Minibinder variants against the B5 domain of phenylalanine–tRNA ligase

The starting design was a 72-residue helical minibinder that sat against the B5 domain of the phenylalanine–tRNA ligase beta subunit from Protochlamydia amoebophila.

Target: FLELTIRCRLSRINQILGTTLSRGEVETIFQSLGFHYQWDGQDSFMVCVPTYRTDVKEEIDLIEEVARIYGYDHIPR

Starting design: MTLEEFLKKIPENPGGAEANFVALLEDQGEDAFYRYWPIVNKHMAPLSERTRFEIIIGMIRGLKEYRRKQAQ

Predicted complex (target, then binder):
């Protein structure tokens, strides 16, 4: 099966979510989702998503997943 | 729904953000998500982080629901 590669910008994650997540914090979230990733050396992750995740096809979908995991781990009740 | 109506509803009913945002997009088009984001974000600034995140997730889900409807 093919994987889909999605470019996901760290700056865009933080802009939309209103957060200051580090590269490492976002990488931990992608790892918990079972996604492979590579950092481009500047601002972006190249994230490999299995095609059976039909709900994850573009940058905004990845940002939603980051928001879900971050919310469980970091937002006070 | 107009932007003004949406902005009034988000502090009153944050849990309804998905459905309310779908109504905004149906009225204004998908470009409203990117066009209005700075305005909506500023309007959410006095809300708690939990409430703000609930609204943000709802808006993202609303955009995706709108796109799903358009693809049908």
């Amino acid at each position: 099966f093919l994987e889909l590669t999605i470019r996901c910008r760290l700056s865009r994650i933080n802009q939309i979510l209103g957060t200051t997540l580090s590269r490492g914090e976002v990488e931990t979230i992608f790892q918990s989702l079972g996604f492979h990733y590579q950092w481009d050396g500047q601002d972006s992750f190249m994230v490999c998503v299995p095609t059976y995740r039909t709900d994850v096809k573009e940058e905004i979908d990845l940002i939603e997943e980051v928001a879900r995991i971050y919310g469980y781990d970091h937002i006070p009740r | 729904m107009t932007l003004e109506e949406f902005l009034k509803k988000i502090p009153e009913n944050p849990g309804g953000a998905e459905a309310n945002f779908v109504a905004l997009l149906e009225d204004q088009g998908e470009d409203a998500f990117y066009r209005y984001w700075p305005i909506v974000n500023k309007h959410m600034a006095p809300l708690s982080e939990r409430t703000r995140f609930e609204i943000i997730i709802g808006m993202i889900r609303g955009l995706k629901e709108y796109r799903r409807k358009q693809a049908q």

Binder helix 4 made most of the contacts. Its F53, I56 and I57 covered target L17, A67, Y70 and I75, while its R61, K64 and R67 formed salt bridges with an acidic patch comprising target E58, D61 and E64. From helix 3, F33 touched target I60 and W37 touched target I16.

All structures were predicted, and changes in binding were judged by computation rather than experiment. Each variant was made from and compared with the reference, the best design up to that point. Residues belong to the binder unless marked as the target's.

1. I39K made the modelled interface deteriorate sharply and was dropped. I39, on helix 3, had no stable contact with the target, and the variant could not be placed reliably. Contacts did not explain this, though a charge replacing a hydrophobic side chain may have disturbed the binder's own fold.

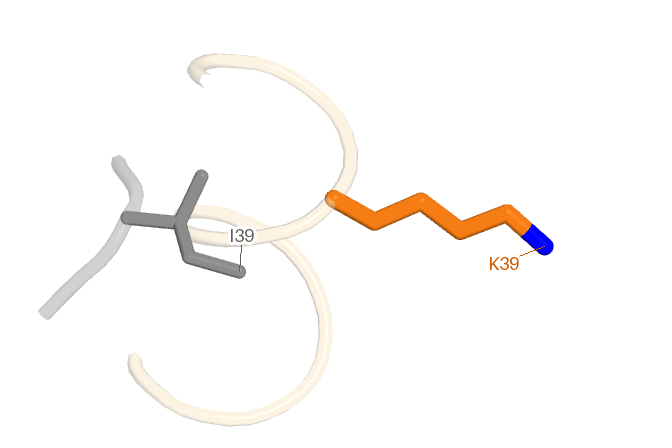
I39K overlaid on the reference pose, with the old side chain gray and the new one orange; target residues, blue in other close-ups, are too distant to appear. In every panel, a dashed line is a polar contact in that particular model; only those that persist from model to model count as bonds in the text.

2. With R50P and F53M on helix 4, the modelled interface improved greatly, and both were kept. P50 retained the arginine's contact with target I75 and added H74. M53 still covered target A67 and Y70, but exchanged I75 for L17 and G71, perhaps because methionine bends where a ring cannot. W37 and N41 gained hydrogen bonds to the target backbone, while R67 lost its salt bridge.

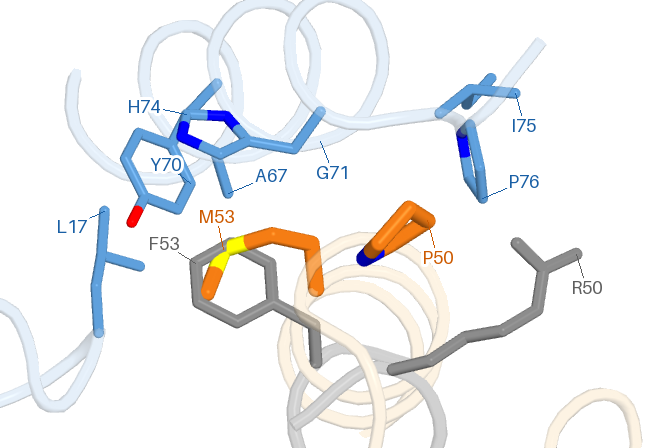
R50P and F53M beside target L17, A67, Y70, G71, H74 and I75.

3. W37I on helix 3 brought a large improvement in the modelled interface and joined the reference. Isoleucine still lay against target I16, without tryptophan's hydrogen bond to that residue's backbone. N41 lost its bond to target Q15 and settled against target G18. The smaller side chain probably allowed a better fit, worth more than the lost bonds.

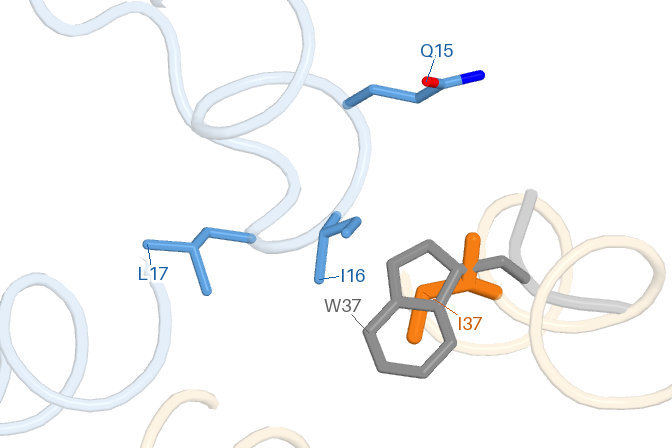
W37I with target Q15, I16 and L17.

4. F33R and R61F together caused a severe deterioration in the modelled interface, so neither was retained. F33 had rested on target I16 and R61 had paired with target E64, but the variant had no dependable placement. Either charging a hydrophobic contact or removing a salt bridge could have been responsible.

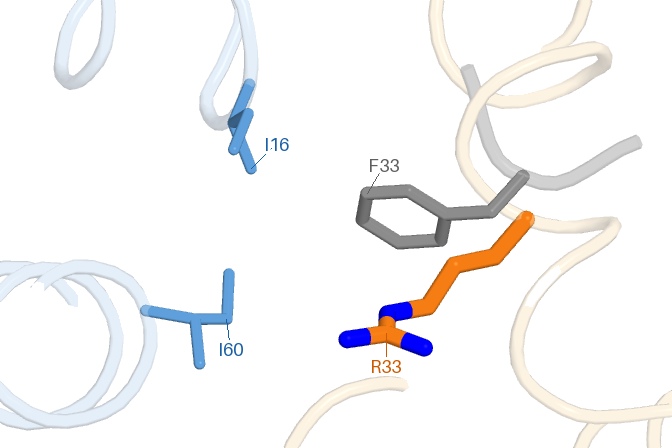
F33R near target I16 and I60.

5. After Y34D and E49I, the modelled interface improved, giving a new reference. On helix 3, D34 turned a packing contact with target R12 into a salt bridge. On helix 4, I49 stayed against target Y70 and H74 without glutamate's hydrogen bond to the tyrosine. R52 also lost its bond to the backbone of target L17. Charge pairing and nonpolar cover for the rings may both have helped.

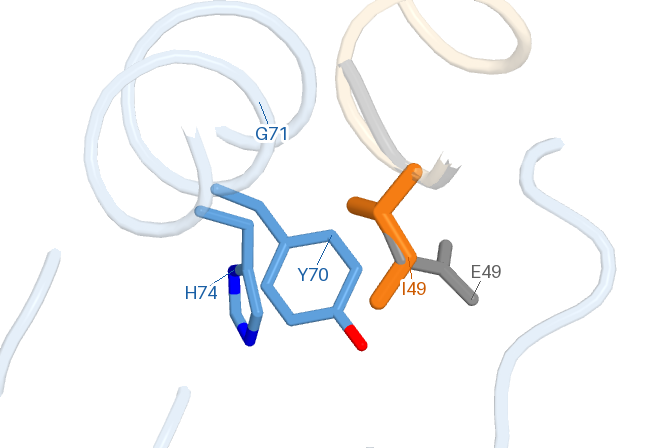
E49I beside target Y70, G71 and H74.

6. N41L left the modelled interface about the same and was not adopted. Leucine gave up the hydrogen bond to the backbone of target I16 and touched target L17 as well as G18. The added packing may have offset the lost bond.

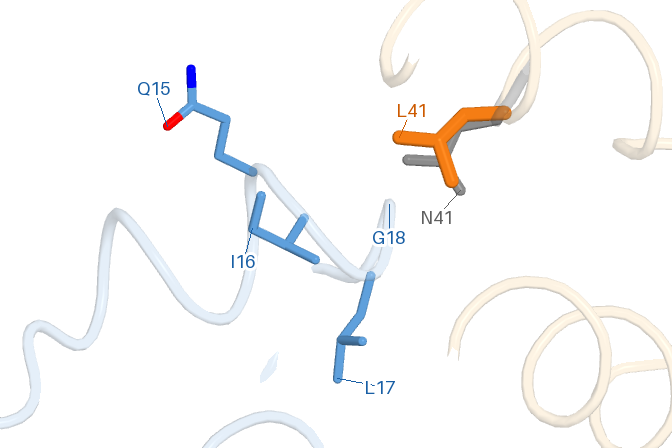
N41L with target Q15, I16, L17 and G18.

7. When I37W and I49E restored two starting residues, the modelled interface deteriorated markedly, and the reference stood. W37 hydrogen-bonded to the backbone of target Q15 and I16, and R52 regained its earlier bond, but N41 left target G18. E49 remained on target Y70 and H74. Extra hydrogen bonds apparently could not replace the fit of the two isoleucines.

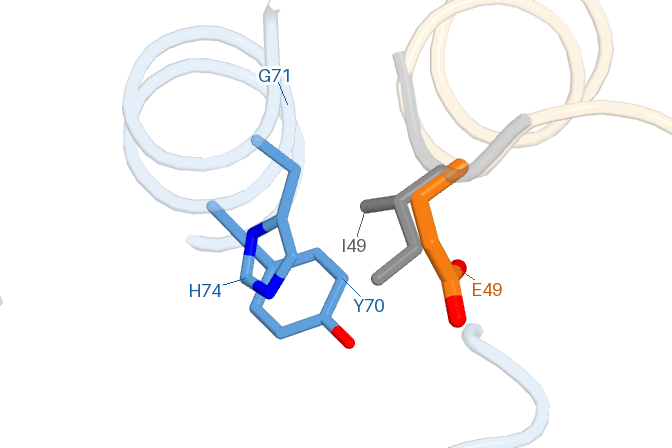
I49E next to target Y70, G71 and H74.

8. K8D with I56A produced no clear change in the modelled interface, and both were set aside. Position 8, on helix 1, made no lasting target contact in either form. I56 had leaned on target I16, whereas alanine only grazed target L17, suggesting that bulk here was dispensable.

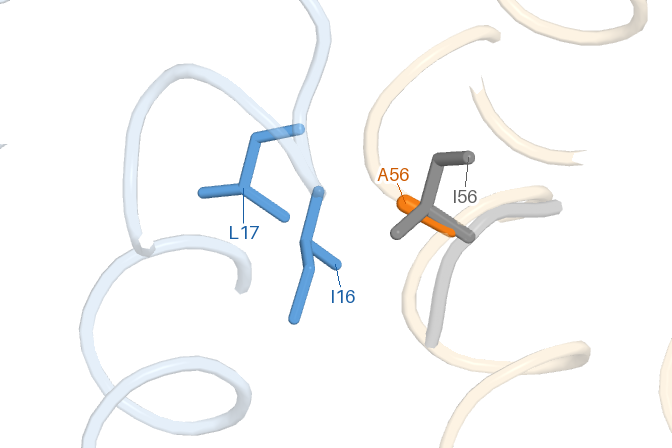
I56A near target I16 and L17.

9. The reversion M53F made the modelled interface deteriorate, so methionine stayed. Phenylalanine touched the same target residues, L17, A67, Y70 and G71, and reached target T19 as well. Touching more of the target did not help, plausibly because the rigid ring fitted this surface less well than a flexible chain.

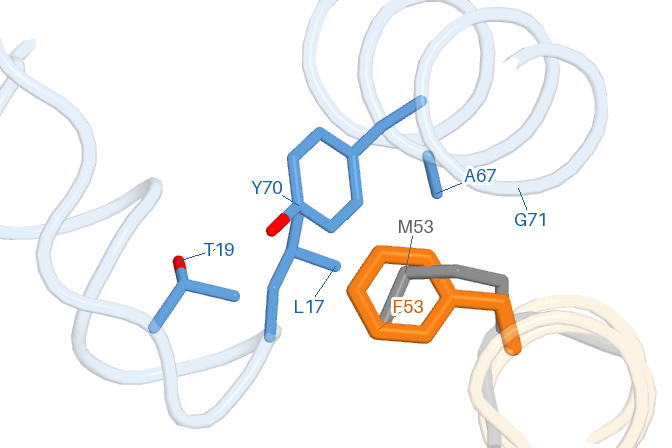
M53F among target L17, T19, A67, Y70 and G71.

10. With Q28E and A71R, the modelled interface held steady and the reference was unchanged. Neither position 28 on helix 2 nor position 71 at the end of helix 4 engaged the target before or after, which probably explains why the new charges mattered little.

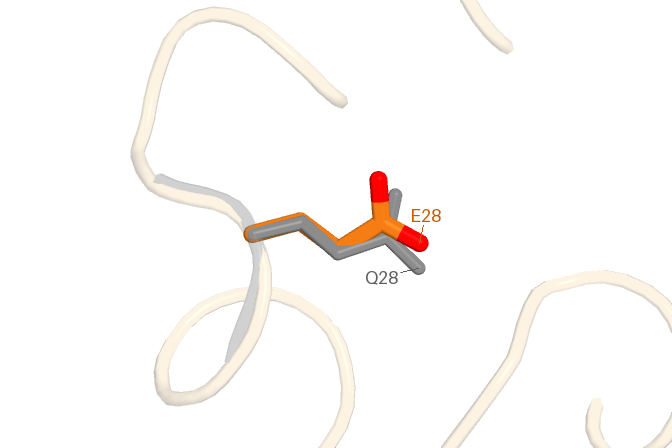
Q28E, with no target residue close enough to draw.

11. D34Y and P50G led to a deterioration in the modelled interface and were discarded. Tyrosine touched target R12 but could not form aspartate's salt bridge. Glycine only skimmed target G71 and H74, whereas proline had nestled against target H74 and I75. Either loss may have mattered, as may glycine's greater backbone freedom.

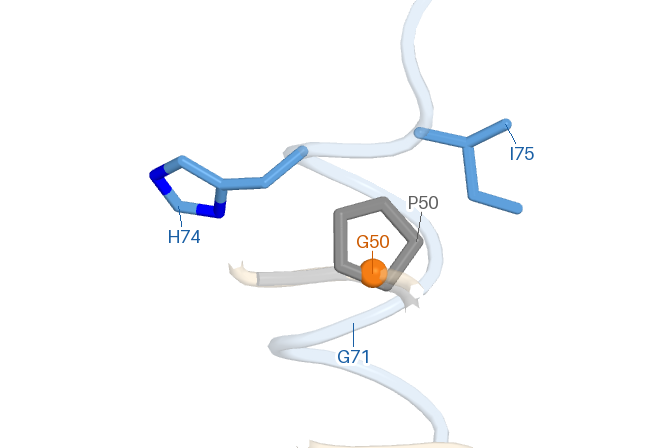
P50G beside target G71, H74 and I75.

12. Under I37Q and I49F, the modelled interface deteriorated steeply, so both isoleucines remained. Q37 hydrogen-bonded to the backbone of target I16 while N41 left target G18, echoing the pattern with tryptophan. F49 added target G71 to its contacts, and M53 lost target Y70. The ring may have crowded M53, but the mutations were not tested separately.

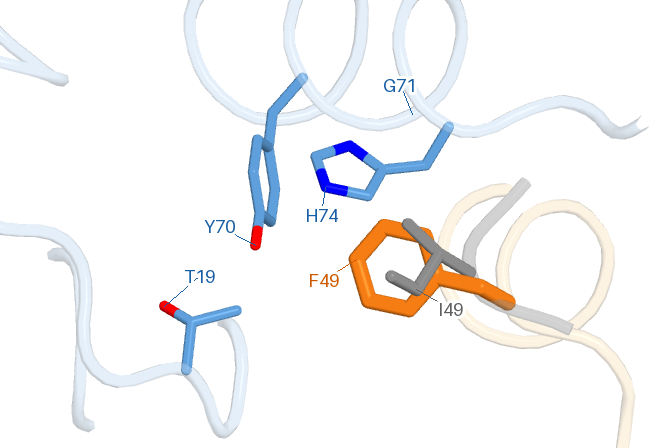
I49F with target T19, Y70, G71 and H74.

13. A23K plus P50A made little difference to the modelled interface and went no further. Position 23, on helix 2, had no persistent target contact either way. A50 lost target H74 but held on to target I75, so a small nonpolar side chain seemed sufficient.

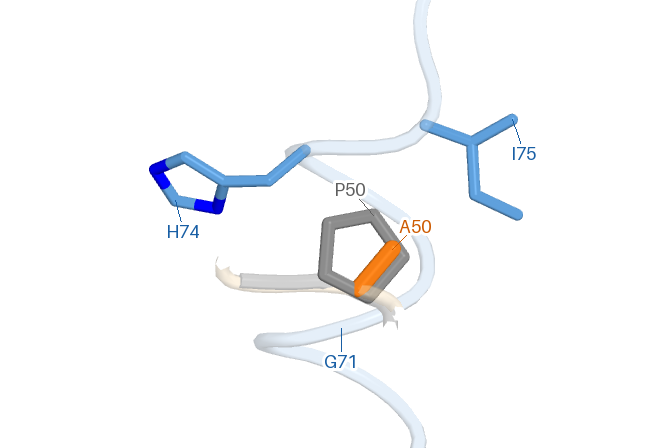
P50A near target G71, H74 and I75.

14. Pairing P50A with I60E made the modelled interface deteriorate heavily, and the pair was rejected. Binder I60 had sat against target I60, I63 and E64. Glutamate exchanged target I63 for I16, K64 lost its salt bridge to target E64, and A50 made only glancing contacts. Since P50A had just been tolerated, the likelier cause was placing an acid among hydrophobic residues and beside target E64.

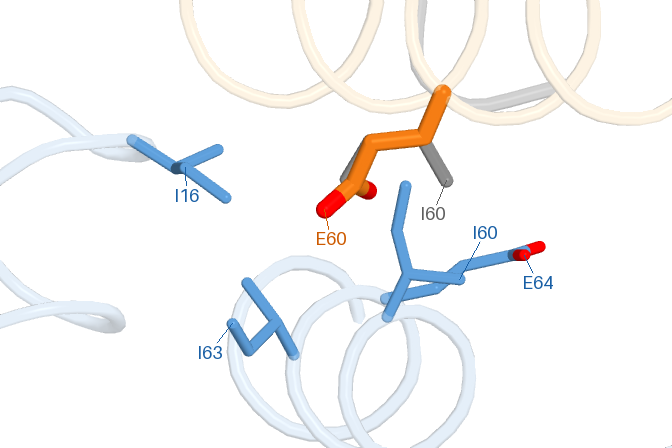
Binder I60E among target I16, I60, I63 and E64.

15. R67H left the modelled interface essentially unchanged and was not carried forward. In the reference, R67 only brushed target E58 and I60, and histidine made no sustained contact. With the starting salt bridge already gone, there was presumably little to lose.

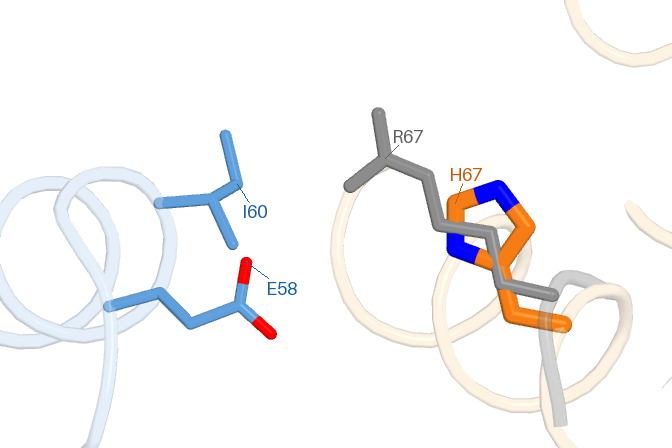
R67H with target E58 and I60.

16. F33N and I60V caused a large deterioration in the modelled interface, leaving the reference in place. N33 lost phenylalanine's contact with target I16, and the shorter V60 kept target I60 and E64 but no longer reached target I63. Both mutations removed hydrophobic packing, so either or both could account for the result.

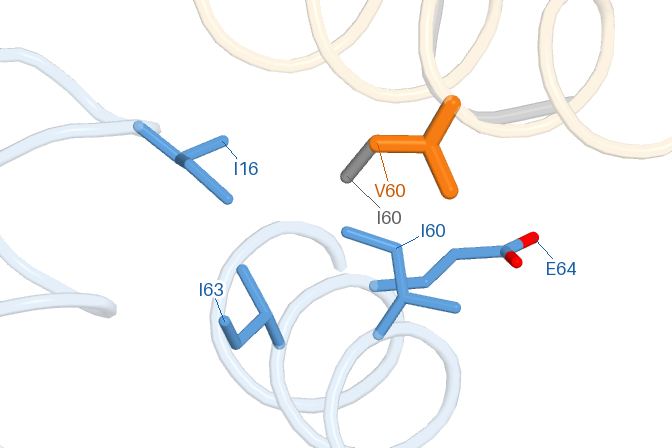
Binder I60V beside target I16, I60, I63 and E64.

17. With I49V and R67P, the modelled interface deteriorated, and neither was kept. V49 still met target Y70 and H74, and P67 lost only marginal contacts, so the contacts offered little explanation. Valine may have covered the rings less fully, or proline may have distorted the late turns of helix 4.

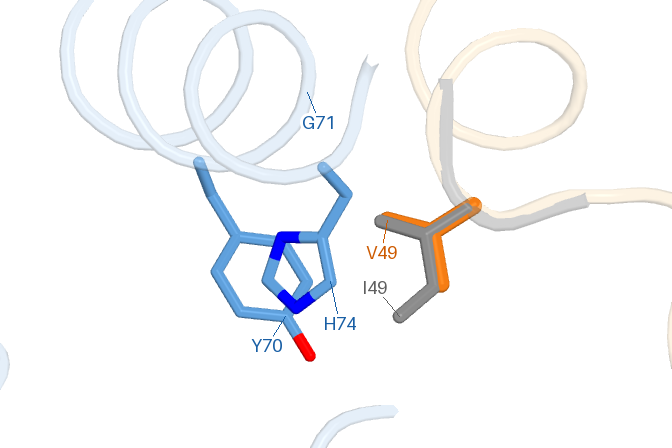
I49V near target Y70, G71 and H74.

18. I37L and R61K kept the modelled interface about level, and the reference was retained. Leucine lay against target I16 as isoleucine had. K61 touched target E64 without arginine's salt bridge and remained near the like-charged target R68, suggesting that this bridge was not essential.

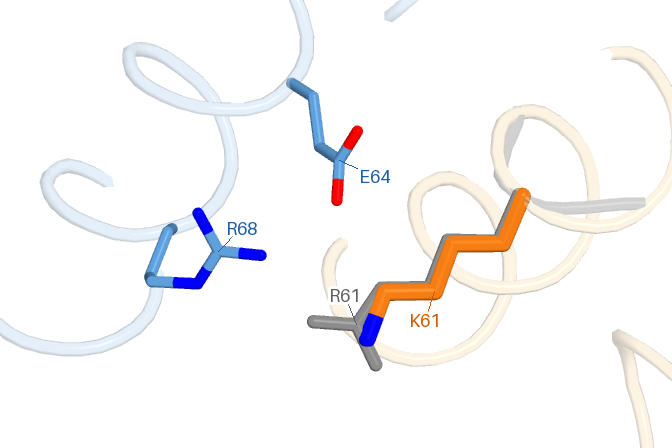
R61K with target E64 and R68.

The best design overall was variant 5, carrying Y34D, W37I, E49I, R50P and F53M. Its interface was predicted with confidence and was greatly improved over that of the start.

Final design: MTLEEFLKKIPENPGGAEANFVALLEDQGEDAFDRYIPIVNKHMAPLSIPTRMEIIIGMIRGLKEYRRKQAQ

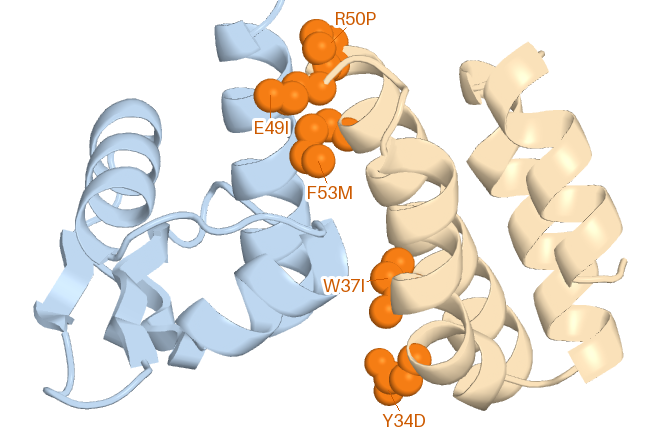
The final complex, with the target pale blue, the binder pale orange and the side chains that differ from the start as orange spheres.

Against this target, the predictions favored well-fitted hydrophobic side chains over extra bulk or extra hydrogen bonds. The clearest preferences were flexible methionine at 53, against target L17, A67, Y70 and G71, and an aliphatic residue at 37, against target I16, where isoleucine beat tryptophan and leucine was tolerated. Paired mutations also pointed to phenylalanine at 33, isoleucine at 49 and 60, and proline or alanine at 50.

Around these contacts, the favored design paired D34 with target R12 and K64 with target D61 and E64, although neither pairing was tested alone. Positions 41, 56 and 67 accepted the substitutions tried, and 61 accepted lysine. The predictions argued against aromatic rings at 37 and 53 and against lysine at 39, even though that position made no stable target contact. Less directly, they disfavored polar or charged residues at 33, glutamine at 37, glutamate or phenylalanine at 49, glycine at 50, and an acidic or shorter side chain at 60.